Shaping a minibinder for PARP6

A histidine, its ring able both to pack and to hydrogen bond, sits beside a tryptophan on a helix of the human PARP6 catalytic domain, our target. Every structure and binding outcome here is computed, not measured.

Target: EMTQGSYLEIKKQMDKLDPLAHPLLQWIISSNRSHIVKLPLSRLKFMHTSHQFLLLSSPPAKEARFRTAKKLYGSTFAFHGSHIENWHSILRNGLVNASYTKLQLHGAAYGKGIYLSPISSISFGYSGMGKGQHRMPSKDELVQRYNRMNTIPQTRSIQSRFLQSRNLNCIALCEVITSKDLQKHGNIWVCPVSDHVCTRFFFVYEDGQVGDANINTQDPKIQKEIM

Starting binder: SSERERERERRFLKRIIQNAAFFIADFLSHHGDDDDDDKDFSMSFFRLFIEALSSDDDDIENELPEFGSLFKFFIRRIKRRR

The predicted pose of the binder on its target:
């Protein structure tokens, strides 16, 4: 519930930025479809990040279709990795075929579908943590880009926060239906049916830490901690 | 009480920052060029989204200046055609 004072102050600040800011912001707010909750590090300590998030729901119709398939075929957990620039779409729209995986960009041999792995290190490779030659811009390059956009910070502390490391890497822990459609090619799994994958948790890593972590979702100890 | 009113205001602000940062990150990722600037700002908005999700309600006001600076960039981008 919005109070009259809070609304007016926000509108005043937006009108200072630009006459279009408030209408645009209102339109943006009305489109939110995701429910995402921060979790403590202790929830899934084996992932070694404090940036853990639970996705509370998909749209009700998708969740219902997933649940129906789960009753028939069961489910398990697997990781999904993708470049950081895809995650806002993934979180808003769910996983869809091919648009969120780099295996197809690298000549993946296993066909169309959502690419998953029971092994965390494999999915980290698709998030940009692998040897993909993704070069981090230097601090000087970031300062130049910031200044080129004519974004003048009000304080030096705000400029410093903006220019902190921007190399975020995300992976998801997904629930996937174990029907005959799920293709398992060793530790690379391909699910061609988008309704058979629900993103349940996602994790964010700063500075592209290439993990030695080799978490296996098929390990009973890991399965117990997830459930 | 006035404390409950302030708490509601902070939750509202948090929701605004979360929703705007998320939408703008998605927009720049889909409608930006392969220009490093659009990618950089898309990632900056996504980082702000993660920070807003992670912040306590009491701390969300610390993110407002960063949001304002980034949102000004987004407005300028919208006004200019690619």
């Amino acid at each position: 519930e919005m109070t009259q004072g809070s609304y007016l102050e926000i509108k005043k600040q937006m009108d200072k930025l630009d006459p279009l800011a408030h209408p645009l912001l209102q339109w943006i707010i009305s489109s939110n479809r995701s429910h995402i909750v921060k979790l403590p590090l202790s929830r899934l300590k084996f992932m070694h990040t404090s940036h853990q998030f639970l996705l509370l729901s998909s749209p009700p119709a998708k969740e219902a279709r997933f649940r129906t398939a789960k009753k028939l075929y069961g489910s398990t957990f697997a990781f999904h990795g993708s470049h950081i620039e895809n995650w806002h779409s993934i979180l808003r729209n769910g996983l869809v075929n091919a648009s969120y995986t780099k295996l197809q960009l690298h000549g993946a041999a296993y066909g169309k579908g959502i690419y998953l792995s029971p092994i965390s290190s494999i999915s980290f490779g698709y998030s940009g943590m692998g040897k993909g030659q993704h070069r981090m811009p230097s601090k000087d390059e970031l300062v130049q880009r910031y200044n080129r956009m004519n974004t003048i910070p009000q304080t030096r502390s705000i400029q410093s926060r903006f220019l902190q490391s921007r190399n975020l890497n995300c992976i998801a822990l997904c629930e996937v239906i174990t029907s005959k459609d799920l293709q398992k090619h060793g530790n690379i799994w391909v699910c061609p049916v988008s309704d058979h994958v629900c993103t349940r948790f996602f994790f964010v890593y700063e500075d592209g830490q290439v993990g030695d972590a080799n978490i296996n979702t098929q390990d009973p100890k890991i399965q117990k901690e997830i459930m | 009480s006035s404390e409950r009113e302030r708490e509601r205001e902070r939750r509202f602000l948090k929701r605004i920052i979360q929703n705007a940062a998320f939408f703008i990150a998605d927009f720049l990722s889909h409608h930006g060029d392969d220009d490093d600037d659009d990618k950089d700002f898309s990632m900056s908005f996504f980082r702000l989204f993660i920070e807003a999700l992670s912040s306590d309600d009491d701390d969300i006001e610390n993110e407002l200046p960063e949001f304002g600076s980034l949102f000004k960039f987004f407005i300028r981008r919208i006004k200019r055609r690619r």

The 82-residue binder begins without a reliable pose. Each mutant is made from, and compared with, the best design so far: the incumbent.

Could changing aspartate 40 to serine, phenylalanine 41 to leucine and serine 54 to aspartate tighten the binder's hold? Prediction: no, the hold stays similar. These helix 2 changes leave the pose uncertain, and the start remains the incumbent.

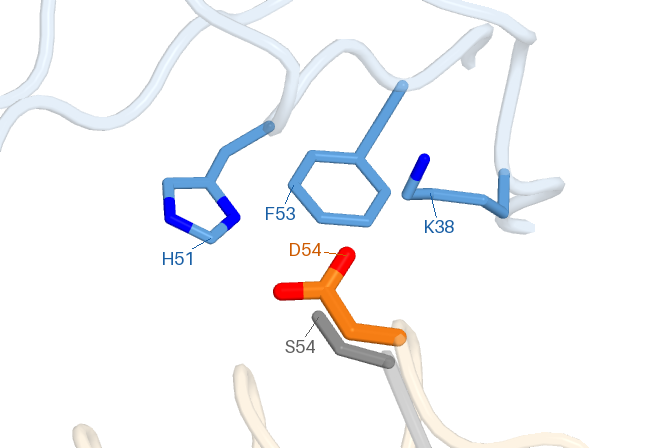
Serine 54 to aspartate (old side chain gray, new orange), with target Lys38, His51 and Phe53 in blue. Only one of the repeated predictions is pictured each time, with dashes for its possible hydrogen bonds; the discussion ignores those that don't recur across predictions.

If we change isoleucine 16 to leucine in helix 1 and lysine 72 to alanine in helix 3, should we expect improvement? Prediction: no meaningful difference. There are still no trustworthy contacts to interpret, and neither change is kept.

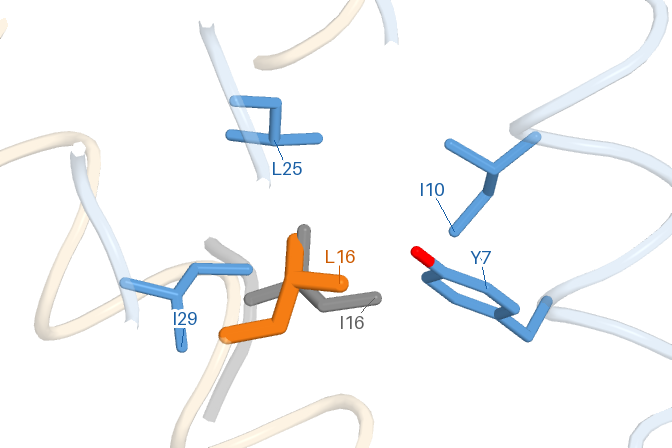
Isoleucine 16 to leucine, with target Tyr7, Ile10, Leu25 and Ile29.

Does changing serine 29 to phenylalanine, histidine 31 to tyrosine and phenylalanine 73 to glycine weaken or strengthen the association? Prediction: neither. Altered in helices 1 and 3, this mutant also lacks a clear placement and is dropped.

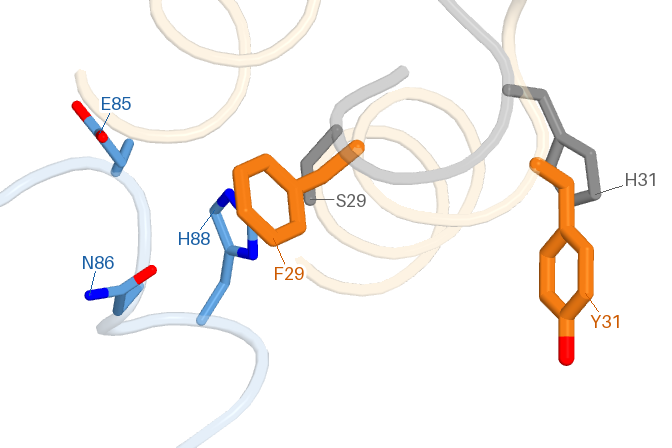
Serine 29 to phenylalanine and histidine 31 to tyrosine, with target Glu85 and His88.

Is changing glutamate 9 to alanine in helix 1, with arginine 47 to phenylalanine and serine 54 to asparagine in helix 2, likely to strengthen binding? Prediction: no, it probably weakens it. Without a dependable pose, contacts cannot say why. The incumbent stays.

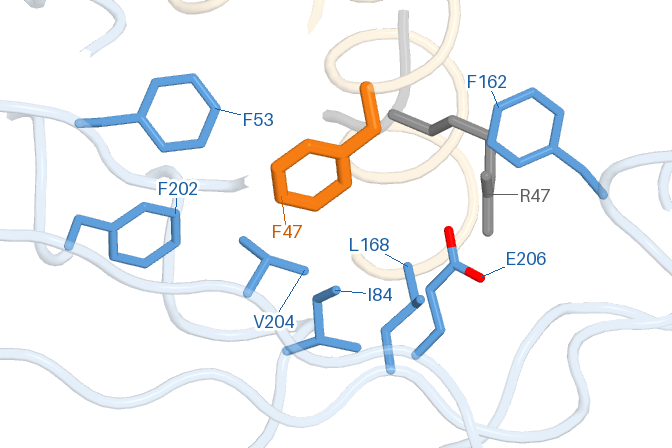
Arginine 47 to phenylalanine, with target Phe162, Leu168 and Glu206.

Could changing leucine 13 to isoleucine, glutamate 51 to tyrosine and glutamate 66 to isoleucine give a tighter hold? Prediction: yes, and this mutant becomes the incumbent. With a change in each helix, a credible pose appears. Binder Ile13 rests against target Ile10 and binder Ile66 against target Ile158, while Tyr51 only grazes target Arg161. Hydrophobic packing may explain the gain, though no change is tested alone.

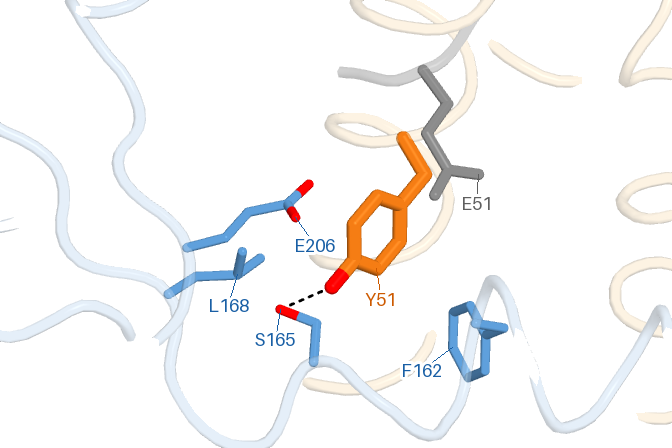
Glutamate 51 to tyrosine, with target Phe162, Ser165 and Leu168.

If we change serine 29 to phenylalanine alone, should the binder improve? Prediction: no, expect much the same. This helix 1 position trades a hydrogen bond to target His88 for packing against target Glu85 and His88, while binder Asp26 gains a hydrogen bond to that histidine. The exchanges may cancel, and the incumbent stands.

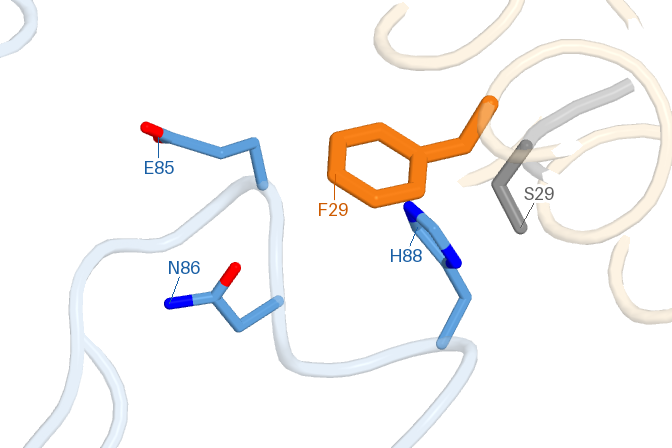
Serine 29 to phenylalanine, with target Glu85, Asn86 and His88.

Does changing aspartate 40 to glutamate, methionine 43 to leucine and tyrosine 51 to glutamate, all in helix 2, weaken or strengthen the association? Prediction: it weakens slightly, so none is kept. Glu40 preserves a salt bridge to target Arg145 and Glu51 gains one to target Lys139. But the pose shifts, and binder positions 43 and 46 lose touch with target Ile84, perhaps outweighing the new charge pair.

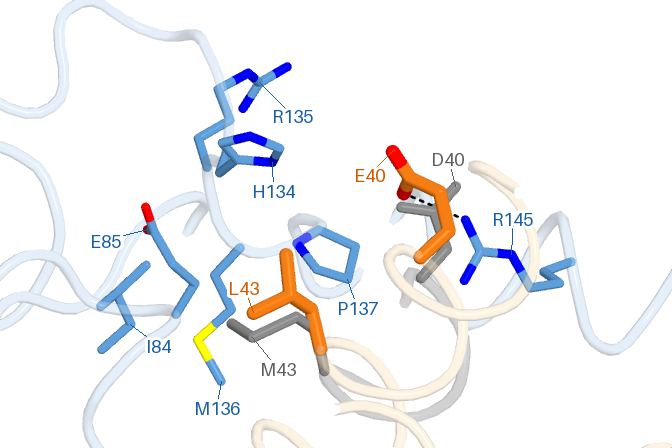
Methionine 43 to leucine and aspartate 40 to glutamate, with target Ile84, Pro137 and Arg145.

Is changing phenylalanine 22 to leucine and phenylalanine 41 to leucine likely to strengthen binding? Prediction: yes, and both carry forward. In helix 1, Leu22 keeps the old contacts with target Leu91 and Arg92 and adds His88, while binder Asp26 gains a hydrogen bond to target Asn93. In helix 2, position 41 lets go of target Met149. The smaller Leu22 may seat its helix better, but either change could be responsible.

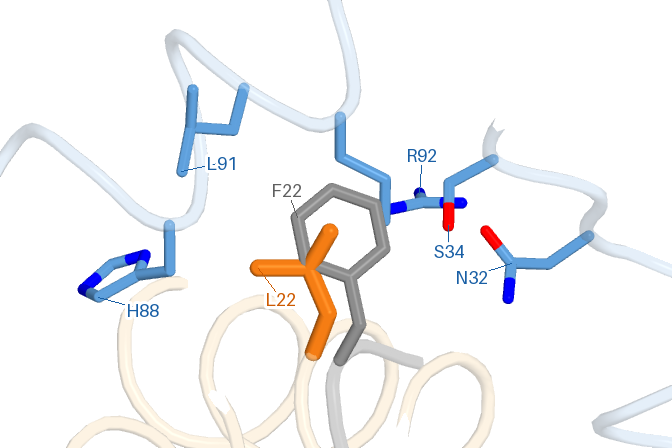
Phenylalanine 22 to leucine, with target His88, Leu91 and Arg92.

Could changing serine 29 to phenylalanine, serine 54 to aspartate and glycine 68 to leucine tighten the hold? Prediction: yes, giving a new incumbent. Asp54 retains serine's hydrogen bond to target His51 and adds a salt bridge to target Lys38. In helix 3, Leu68 lies against target Gln13 and Met14, where glycine offered almost no contact. Phe29 leans on target His88, but was neutral alone earlier, suggesting that the other changes matter more.

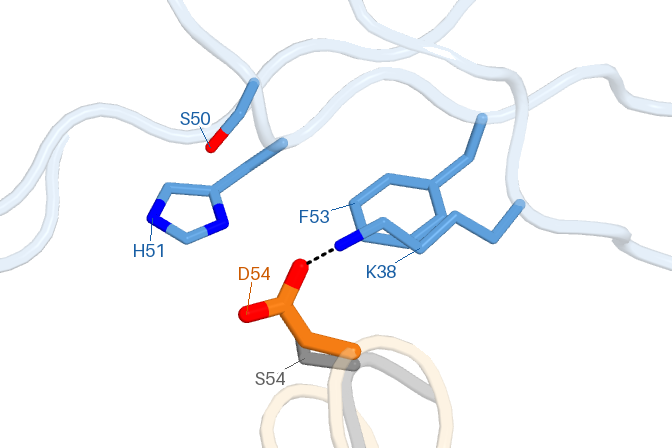
Serine 54 to aspartate, with target Lys38, His51 and Phe53.

If we change arginine 15 to tyrosine and asparagine 62 to aspartate, should we expect improvement? Prediction: no real difference, so the incumbent stays. Both positions were largely idle. Now Tyr15 in helix 1 hydrogen bonds to the backbone of target Ile29, and Asp62 in helix 3 pairs with target Arg156. However, the binder shifts and its Asp26 loses packing against target His88 and Ser89, possibly offsetting those gains.

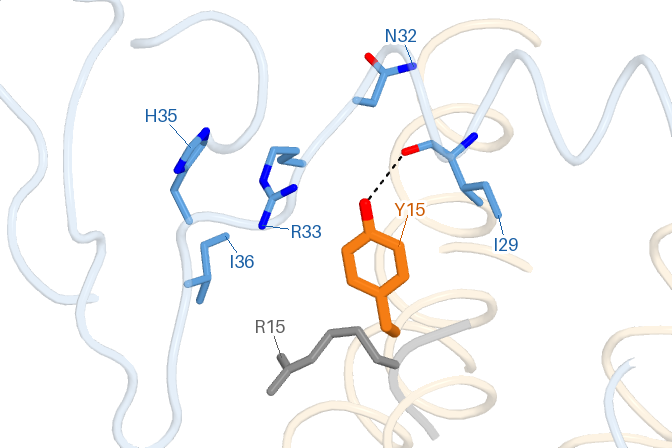
Arginine 15 to tyrosine, with target Ile29 and His35.

Does changing isoleucine 16 to glutamine, phenylalanine 29 to asparagine and histidine 30 to asparagine weaken or strengthen the association? Prediction: it weakens, and these helix 1 changes are discarded. In a shifted pose, Gln16 keeps target Ile29 but loses Leu25, Asn29 still meets target His88, and position 30 loses its faint contact with target Ser89. Putting polar glutamine against a hydrophobic patch is one plausible cost.

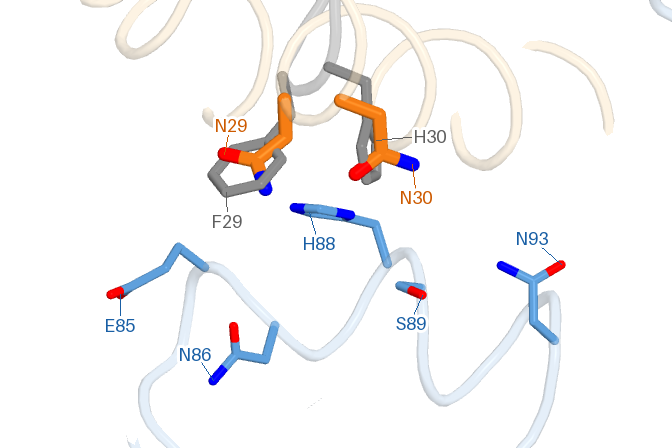
Phenylalanine 29 to asparagine and histidine 30 to asparagine, with target His88 and Ser89.

Is changing arginine 15 to histidine and isoleucine 16 to leucine likely to strengthen binding? Prediction: no, probably neutral, and neither is kept. Position 15 gives up only a glancing contact with target His35. Leu16 keeps target Leu25 and swaps Ile29 for Ile10, suggesting that this patch accepts either hydrophobic shape.

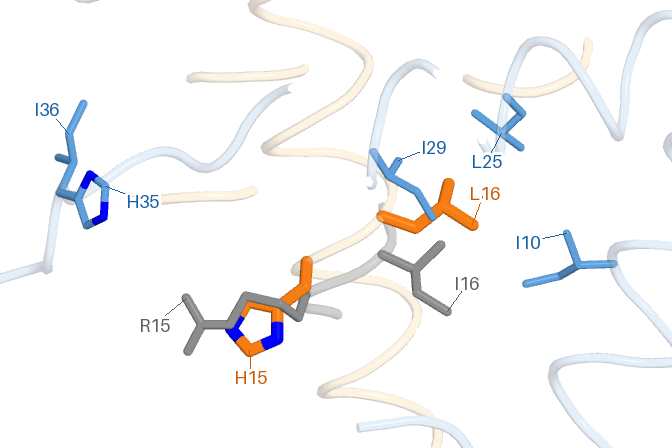
Isoleucine 16 to leucine and arginine 15 to histidine, with target Ile10, Leu25 and His35.

Could changing arginine 15 to isoleucine, alanine 20 to tryptophan and isoleucine 75 to lysine give a tighter hold? Prediction: no, a looser one, so the incumbent remains. Ile15 makes no lasting contact. In helix 1, Trp20 presses against target Met14, Leu24, Leu25 and Ile28, a patch alanine only skimmed. In helix 3, Lys75 loses target Ala21 but hydrogen bonds to the backbone of target Leu17. The pose moves and binder Ile16, Leu22 and Ile24 lose contacts, so the bulky tryptophan may act as a wedge.

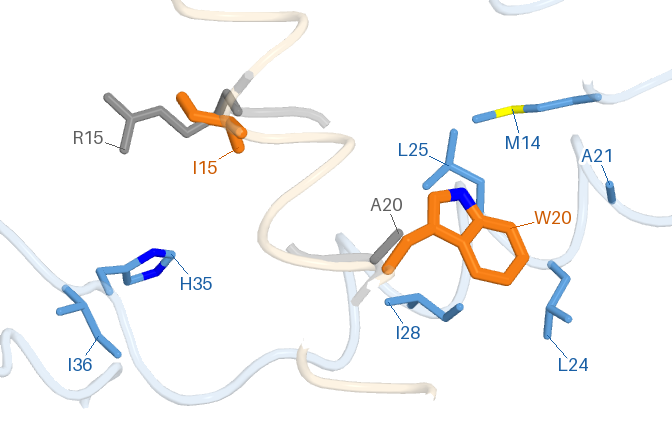
Alanine 20 to tryptophan and arginine 15 to isoleucine, with target Leu25, Ile28 and His35.

If we change tyrosine 51 to glutamate alone, should the binder improve? Prediction: yes, slightly, and the change is kept. Tyrosine hydrogen bonds to the backbone of target Phe162; glutamate bonds instead to target Ser160 while still packing against Phe162. A flexible polar side chain may suit this loop in the present design. This restores the starting residue, hinting that the earlier outcomes involving position 51 owed more to the accompanying changes.

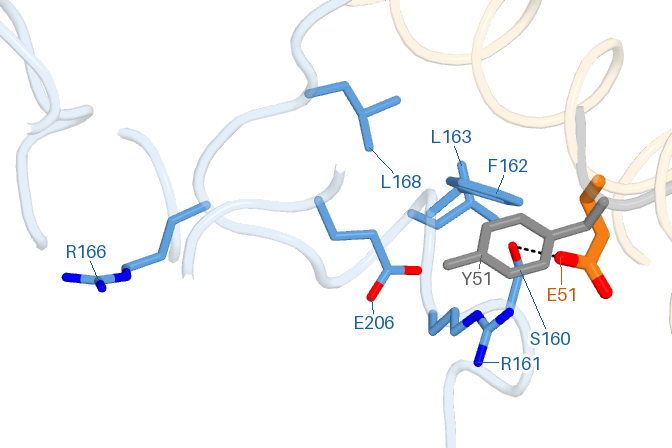
Tyrosine 51 to glutamate, with target Ser160, Arg161 and Phe162.

This mutant is the best overall, predicted to bind far better than the start, with moderate confidence in its interface.

Final binder: SSERERERERRFIKRIIQNAALFIADFLFHHGDDDDDDKDLSMSFFRLFIEALDSDDDDIENELPIFLSLFKFFIRRIKRRR

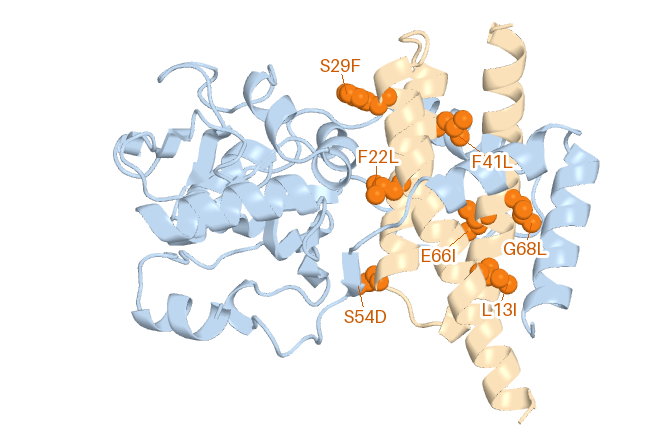
The final complex, with the target pale blue, the binder pale orange and side chains differing from the start as orange spheres.

What does PARP6 want? The predictions favor hydrophobic side chains at binder positions 13 and 16, facing target Ile10, Leu25 and Ile29, and at 66 and 68, facing target Leu163 and Gln13. Around target His88 and Arg92, they favor binder Leu22 beside a hydrogen-bonding Asp26. Acidic residues suit position 54, opposite target Lys38, once a pose is established, and more modestly position 51. Binder Phe23, Phe46, Ile50 and Phe71 supply broad packing, though none is varied here, and Arg47 hydrogen bonds to the target's backbone.

Most of these preferences come from grouped changes, as do the cautions: avoid a polar residue at binder position 16, great bulk at 20, and new contacts that come at the expense of existing packing.